The target is a zinc finger DksA/TraR C4-type domain-containing protein from Microbacteriaceae.

Target sequence: MTDDRLAHLRRELERLRSELDTELKRMTGSLDDVRDARGDASADDEHDPEGPTLSSEWSRIAGVTAELQARSTAIDGALERFERGTYGTCIRCGLPIDAGRLDARPFAELCITCARRG

Starting minibinder sequence: PSFYERILELLPPEGRNPSLMRGVVLLLMGRDEEARRTFEEAMRRYPKSRRDIEKAYRFFQVFGARPRAANQ

Computed backbone of the complex, before any changes:
């Protein structure tokens, strides 16, 4: 893998990390605004007794938070492998990760064979 | 700081939904006693939402106890 390609993939990971931070700020900054601003009139919840509840909204938010955490871990892990000089090497079998796979998933840590063994 | 510590820093200090999010994040971090105190205080401060807050707390106690899979 060329140094130019490695530099591009590292830059892409840093962009994804910055984008994640932006999503996190937006999510935390809108918590009360979304519920209070919607009110009953905007959601028509008075005609649907099984409409969104506070618990169901918080279950959804917790799920989104878990997805963002997993993404953060993946991105930080890939950047750490850059620091160690092991980026692009499968952490399970030690063989190179296919270039096409890294283009689509810059945070991939397993080659496709090891990833399928799941 | 960790991802969850970042959320705690970004959350507004007051408000029902920020208080709930703070409690949920503490459960996800495994800081169970701090989460309990946070949820109990939220139930006292927002009594019209107490039942919904209690339901959220019980729900996330189960999910907060589950280990996260290592990232592939």
């Amino acid at each position: 893998m060329t140094d130019d390609r490695l530099a591009h993939l590292r830059r892409e990971l840093e962009r994804l990390r910055s984008e994640l931070d932006t999503e996190l700020k937006r999510m935390t900054g809108s918590l009360d605004d979304v519920r209070d601003a919607r009110g009953d009139a905007s959601a028509d919840d008075e005609h649907d007794p099984e409409g969104p509840t506070l618990s169901s909204e918080w279950s959804r938010i917790a799920g989104v938070t878990a997805e963002l955490q997993a993404r953060s871990t993946a991105i930080d892990g890939a950047l750490e492998r850059f620091e160690r000089g092991t980026y692009g090497t499968c952490i399970r079998c030690g063989l190179p990760i296919d270039a096409g796979r890294l283009d689509a998933r810059p945070f991939a840590e397993l080659c496709i064979t090891c990833a399928r063994r799941g | 700081p960790s991802f969850y510590e970042r959320i705690l820093e970004l959350l507004p200090p007051e408000g029902r939904n920020p208080s709930l999010m703070r409690g949920v994040v503490l459960l996800l971090m495994g800081r169970d006693e701090e989460a309990r105190r946070t949820f109990e205080e939220a139930m006292r401060r927002y009594p019209k939402s107490r039942r919904d807050i209690e339901k959220a707390y019980r729900f996330f106690q189960v999910f907060g106890a589950r280990p996260r899979a290592a990232n592939q």

All structures and binding outcomes described here are computational predictions, and none has been measured.

The first design, F3Y/Y4R, is predicted to be highly deleterious. In the starting binder, Phe3 on helix 1 rests against target Leu24, Leu68, Gln69 and Ser72, while its neighbor Tyr4 also touches Gln69. With a hydroxyl added at one position and a positive charge at the other, the binder can no longer be placed reliably on the target. Either swap could be responsible, and neither is kept.

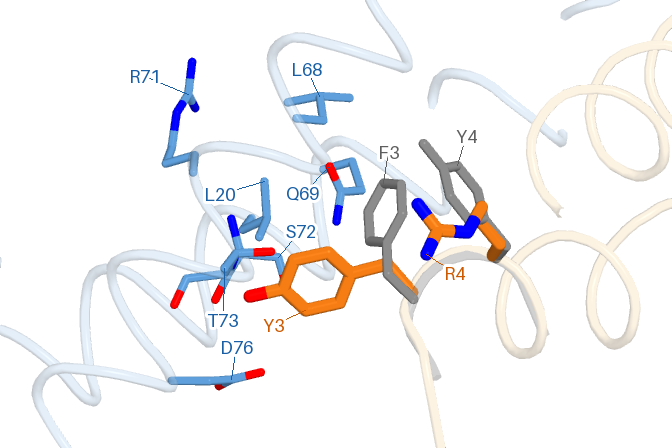
F3Y/Y4R laid onto the earlier pose, with old side chains in gray, new ones in orange, and target residues including Leu68, Gln69 and Ser72 in blue. Here and below, any dashes link polar atoms that lie close in one sampled model; only those that persist from model to model count as bonds in the text.

With F3Q/M21D, the modelled interaction gets far weaker than in the starting design. Binder Met21, on helix 2, lies among target Met27, Leu31, Trp58, Ile61 and Thr65, a mostly nonpolar patch where burying an aspartate would probably be costly. The variant has no dependable binding pose, but it also loses the Phe3 ring, so the two effects cannot be separated.

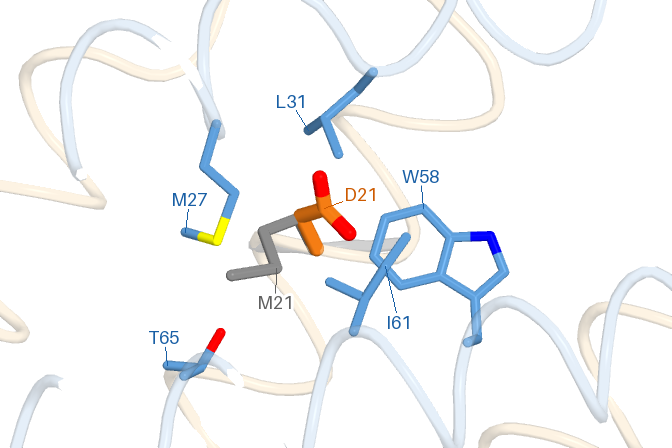
M21D overlaid on the earlier pose, among target Met27, Leu31, Trp58, Ile61 and Thr65.

The pair L20I/A56L is expected to enhance affinity. Binder Ala56, on helix 4, has no consistent partner, whereas leucine reaches target Ser55 and Trp58. At binder position 20, isoleucine keeps the contact with target Trp58 and gives up Leu54. The pose shifts, and binder Leu28 meets target Thr65. Fuller coverage of the tryptophan is a plausible reason for the gain, though neither swap is tested alone. This becomes the best design so far.

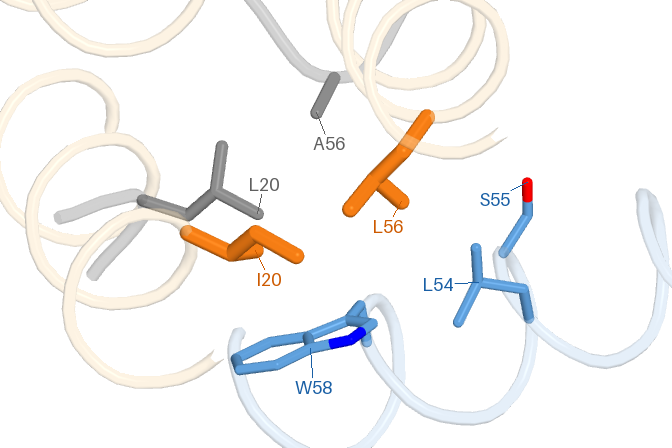
L20I/A56L beside target Leu54, Ser55 and Trp58.

On this new background, M21T sharply reduces predicted binding. The methionine touches target Leu31, Trp58, Ile61 and Thr65, and with threonine the docking becomes uncertain. Threonine is short, polar and branched near the backbone, so it probably cannot fill the same space. The result suggests that losing Met21 could by itself have undone the earlier F3Q/M21D design.

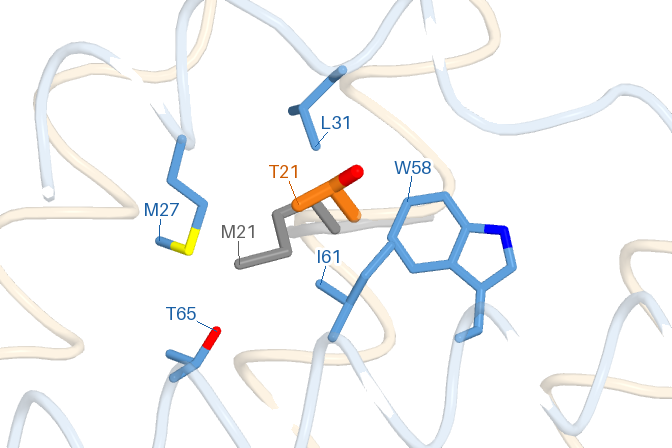
M21T placed on the earlier pose, with target Met27, Leu31, Trp58, Ile61 and Thr65.

Y4Q is predicted to be harmful. In the best design so far, binder Tyr4 lies against target Thr65 and Gln69. Glutamine forms a hydrogen bond to Gln69 instead, while binder Met21 loses target Ile61 and binder Leu28 loses target Thr65. Binder Arg6 also moves away from the like charge of target Lys25, but that relief and the new hydrogen bond apparently do not repay the lost packing.

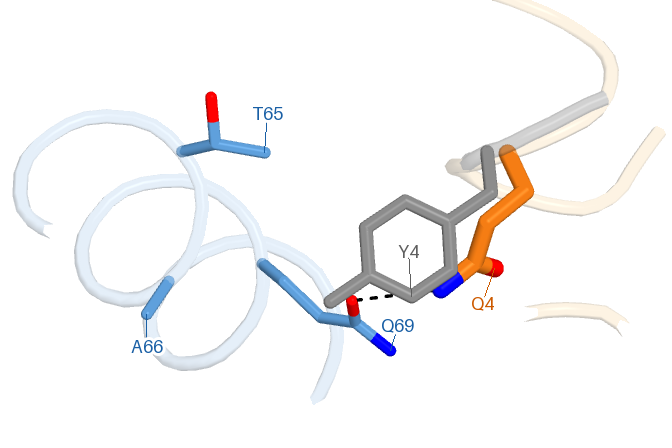
Y4Q next to target Thr65, Ala66 and Gln69.

F3H makes the modelled interaction much weaker. The phenylalanine's seat against target Leu24, Leu68, Gln69 and Ser72 gives way to a complex too uncertain to interpret. Histidine is aromatic too, but it is smaller and its ring nitrogens seek hydrogen bonds, which leucine side chains cannot supply. A flat ring alone seems insufficient here.

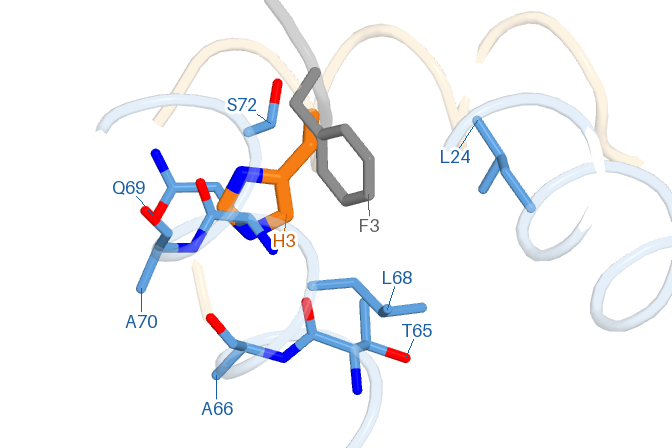
F3H superimposed on the earlier pose, near target Leu24, Leu68, Gln69 and Ser72.

The next design carries L56D and is expected to reduce affinity greatly. Binder Leu56 covers part of target Ser55 and Trp58, and with aspartate no trustworthy arrangement emerges. The two side chains have a similar branched shape, which points to chemistry as the cause: a carboxylate would have to shed water to sit against the tryptophan. Leu56 stays.

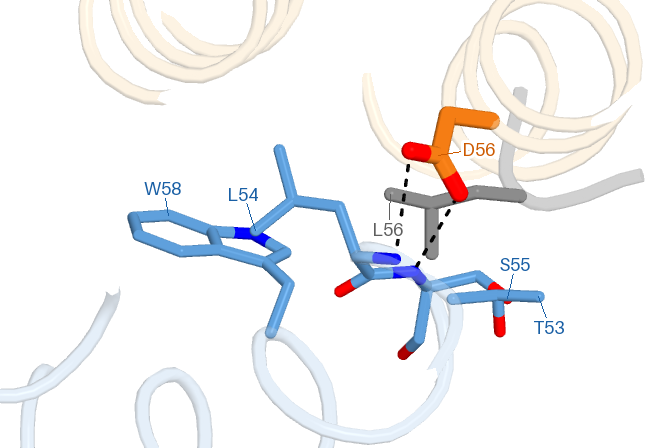
L56D with target Thr53, Leu54, Ser55 and Trp58.

Predicted binding is reduced by I20M. Both isoleucine and methionine touch target Trp58, and the only contact lost is between binder Leu56 and target Ser55. The stiffer isoleucine may hold this region in better register, although the contacts explain the difference only in part.

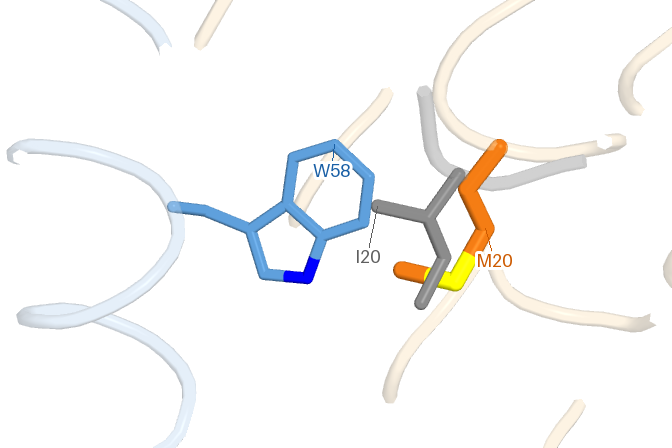
I20M alongside target Trp58.

K55H is predicted to be beneficial. Binder Lys55 forms a salt bridge with target Asp48, whereas histidine only grazes target Ser55. The gains appear on helix 1, where binder Phe3 and Tyr4 make backbone hydrogen bonds to target Gln69, Tyr4 reaches target Ala66, and binder Arg6 no longer sits close to target Lys25. Giving up the salt bridge may let the rest of the binder settle more favorably. His55 joins Ile20 and Leu56 in the best design so far.

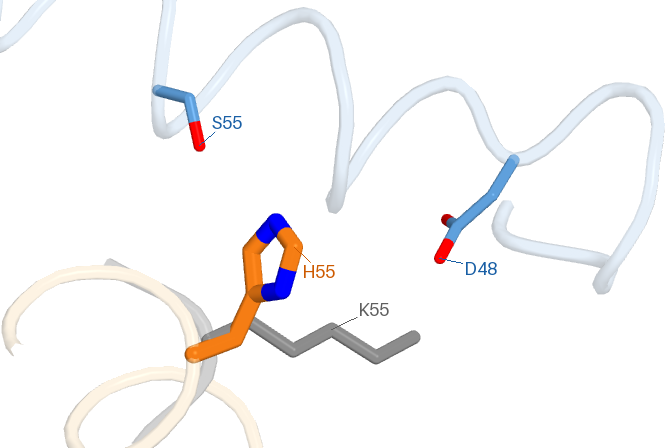
K55H with target Asp48 and Ser55.

With F60V, predicted binding falls steeply. Binder Phe60, on helix 4, spans target Trp58, Ser59 and Ala62, and the valine variant finds no well-defined position on the target. Valine is also hydrophobic, so the likely problem is the loss of reach and of the broad ring surface that meets the tryptophan.

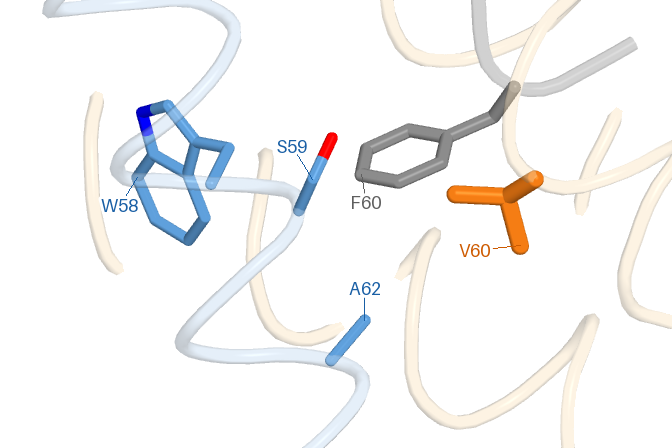
F60V facing target Trp58, Ser59 and Ala62.

R6I is predicted to be very harmful. Binder Arg6 does two jobs, forming a salt bridge with target Asp21 while leaning on target Leu24. Isoleucine could offer nonpolar surface but cannot pair with the aspartate, and the binder's placement becomes unreliable. Set beside K55H, this suggests that salt bridges differ widely in value and need to be judged individually.

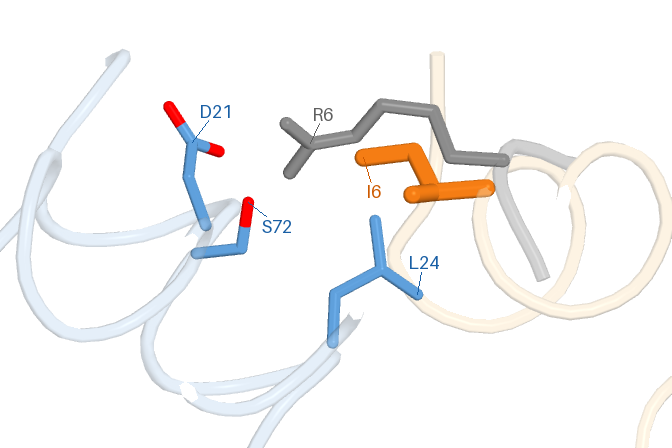
R6I laid onto the earlier pose, near target Asp21, Leu24 and Ser72.

I7V leaves predicted binding essentially unchanged. Valine is shorter than isoleucine by one carbon but still touches target Leu24, so that carbon appears to contribute little. With no clear advantage to the swap, the best design so far retains Ile7.

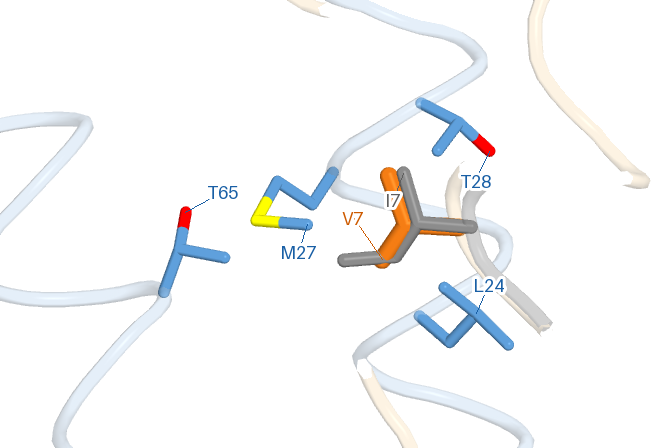
I7V among target Leu24, Met27, Thr28 and Thr65.

With V24F, the modelled interaction gets stronger. Binder Val24, on helix 2, touches only target Ala62, while phenylalanine extends to Thr65 as well. The pose shifts, bringing binder Leu10 against target Lys25 and binder Arg6 back near that same positive charge. Binder Phe3 loses its backbone hydrogen bond to target Gln69, and binder Tyr4 leaves target Thr65 and Ala66. The larger ring seems to fill enough space to outweigh these costs, and Phe24 is carried forward.

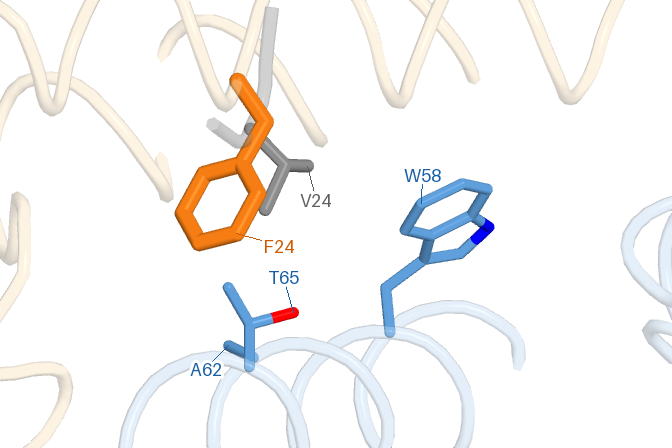
V24F beside target Trp58, Ala62 and Thr65.

L10Q is expected to reduce affinity by a large margin. Binder Leu10 lies across target Leu24, Lys25 and Thr28, and glutamine keeps only Leu24. Elsewhere, binder Asn17 gains a hydrogen bond to the backbone of target Val34 and binder Arg6 moves away from target Lys25, without making up the loss. Lysine and threonine both carry nonpolar carbons, which probably suit leucine better than a polar amide.

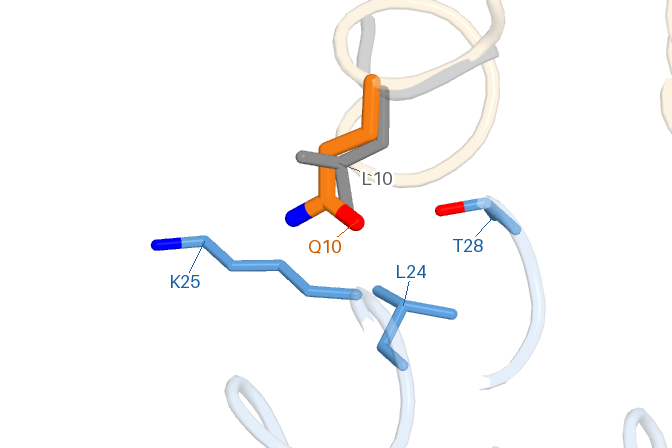
L10Q against target Leu24, Lys25 and Thr28.

The double swap D52P/G64A is predicted to be neutral. Binder Asp52 rests on target Leu54, which proline only brushes, and binder loop position 64 has no lasting contact as either glycine or alanine. Binder Phe3 picks up a contact with target Leu20. Both positions look tolerant, although opposing effects could be cancelling, and the swaps are not retained.

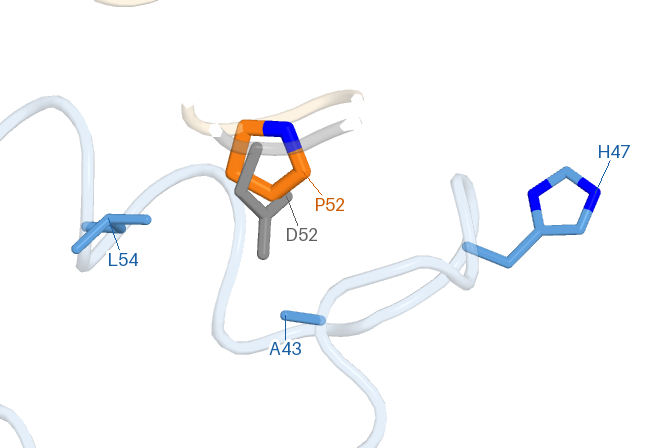
D52P with target Ala43, His47 and Leu54.

F3P is predicted to be strongly deleterious. It removes the ring that sits against target Leu24, Leu68, Gln69 and Ser72, and no credible docking remains. Proline is often tolerated in the first turn of a helix, so the missing side-chain surface may matter more than any backbone distortion.

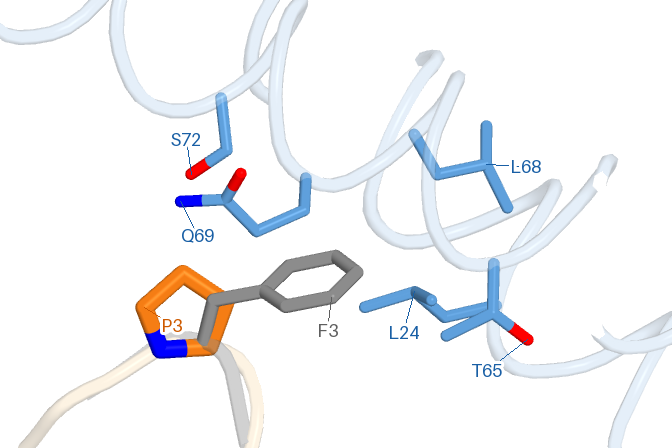
F3P overlaid on the earlier pose, with target Leu24, Thr65, Leu68, Gln69 and Ser72.

H55E is predicted to be harmless, with no clear gain either. In the best design so far, binder His55 has no persistent target contact, and glutamate makes none despite a shift in pose. This tolerance hints that the earlier benefit of K55H comes more from removing lysine than from adding histidine. His55 is kept.

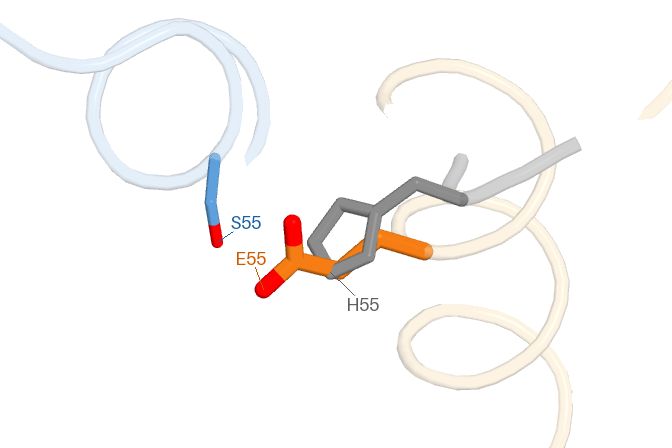
H55E near target Ser55.

F3R greatly weakens the modelled interaction. Arginine is large, but it brings a flexible, charged side chain to the spot where phenylalanine meets target Leu24 and Leu68, and the binding mode becomes unclear. Together with the histidine and proline results, this implies that binder position 3 needs both bulk and nonpolar character.

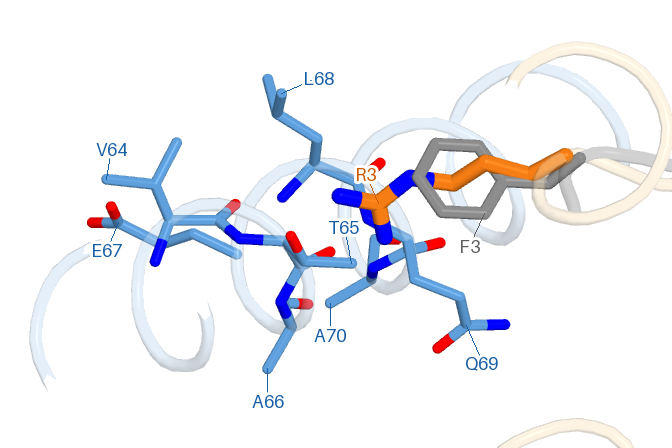
F3R placed on the earlier pose, with target residues including Thr65, Leu68 and Gln69.

For F3Q/L10Y, predicted binding is drastically reduced. Glutamine replaces the ring beside target Leu24 and Leu68, while tyrosine brings a bulkier side chain to where binder Leu10 fits against target Leu24, Lys25 and Thr28. The complex cannot be modelled with confidence. Losing Phe3 could account for this alone, so the design says little about tyrosine at position 10.

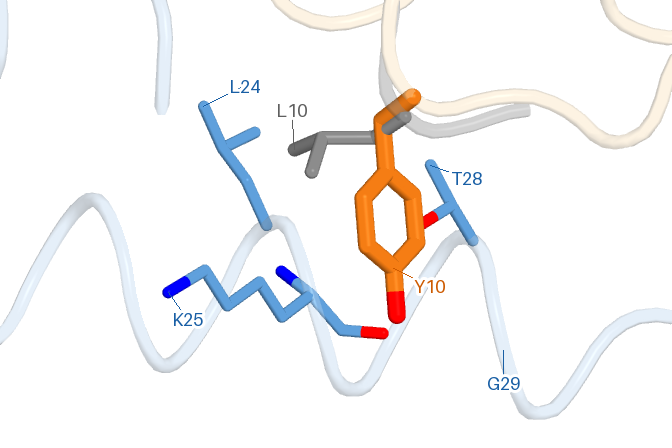
L10Y superimposed on the earlier pose, with target Leu24, Lys25, Thr28 and Gly29.

The best design overall is L20I/V24F/K55H/A56L. Its predicted binding is far better than that of the starting design, and its interface is modelled with confidence.

Final minibinder sequence: PSFYERILELLPPEGRNPSIMRGFVLLLMGRDEEARRTFEEAMRRYPKSRRDIEHLYRFFQVFGARPRAANQ

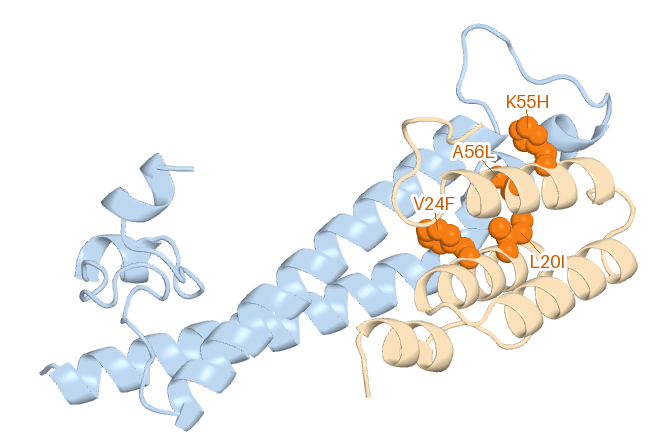
The whole final complex, with the target in pale blue, the binder in pale orange and the L20I/V24F/K55H/A56L side chains as orange spheres.

For this target, the predictions favor a binder that covers two largely nonpolar areas on its helices. The first, around target Leu24 and Leu68, is met by binder helix 1. It favors a large nonpolar ring at position 3, tyrosine over glutamine at 4, an arginine at 6 that pairs with target Asp21, and leucine at 10. Either isoleucine or valine serves at 7.

The second area centers on target Trp58 and extends to Leu31, Ile61, Ala62 and Thr65. The binder surrounds the tryptophan with branched Ile20, long and flexible Met21, aliphatic Leu56 and aromatic Phe60, while its Phe24 covers target Ala62 and Thr65. Binder Asn17 adds a hydrogen bond to the backbone of target Leu31, though its importance is untested. Binder positions 52, 55 and 64 appear more permissive, with histidine or glutamate preferable to lysine at 55.

The predictions argue against putting polar or charged side chains at binder positions 3, 10, 21 and 56, shrinking Phe60, or giving up the Arg6 salt bridge. They favor well-fitted nonpolar packing on this target, even where a polar replacement would add a hydrogen bond.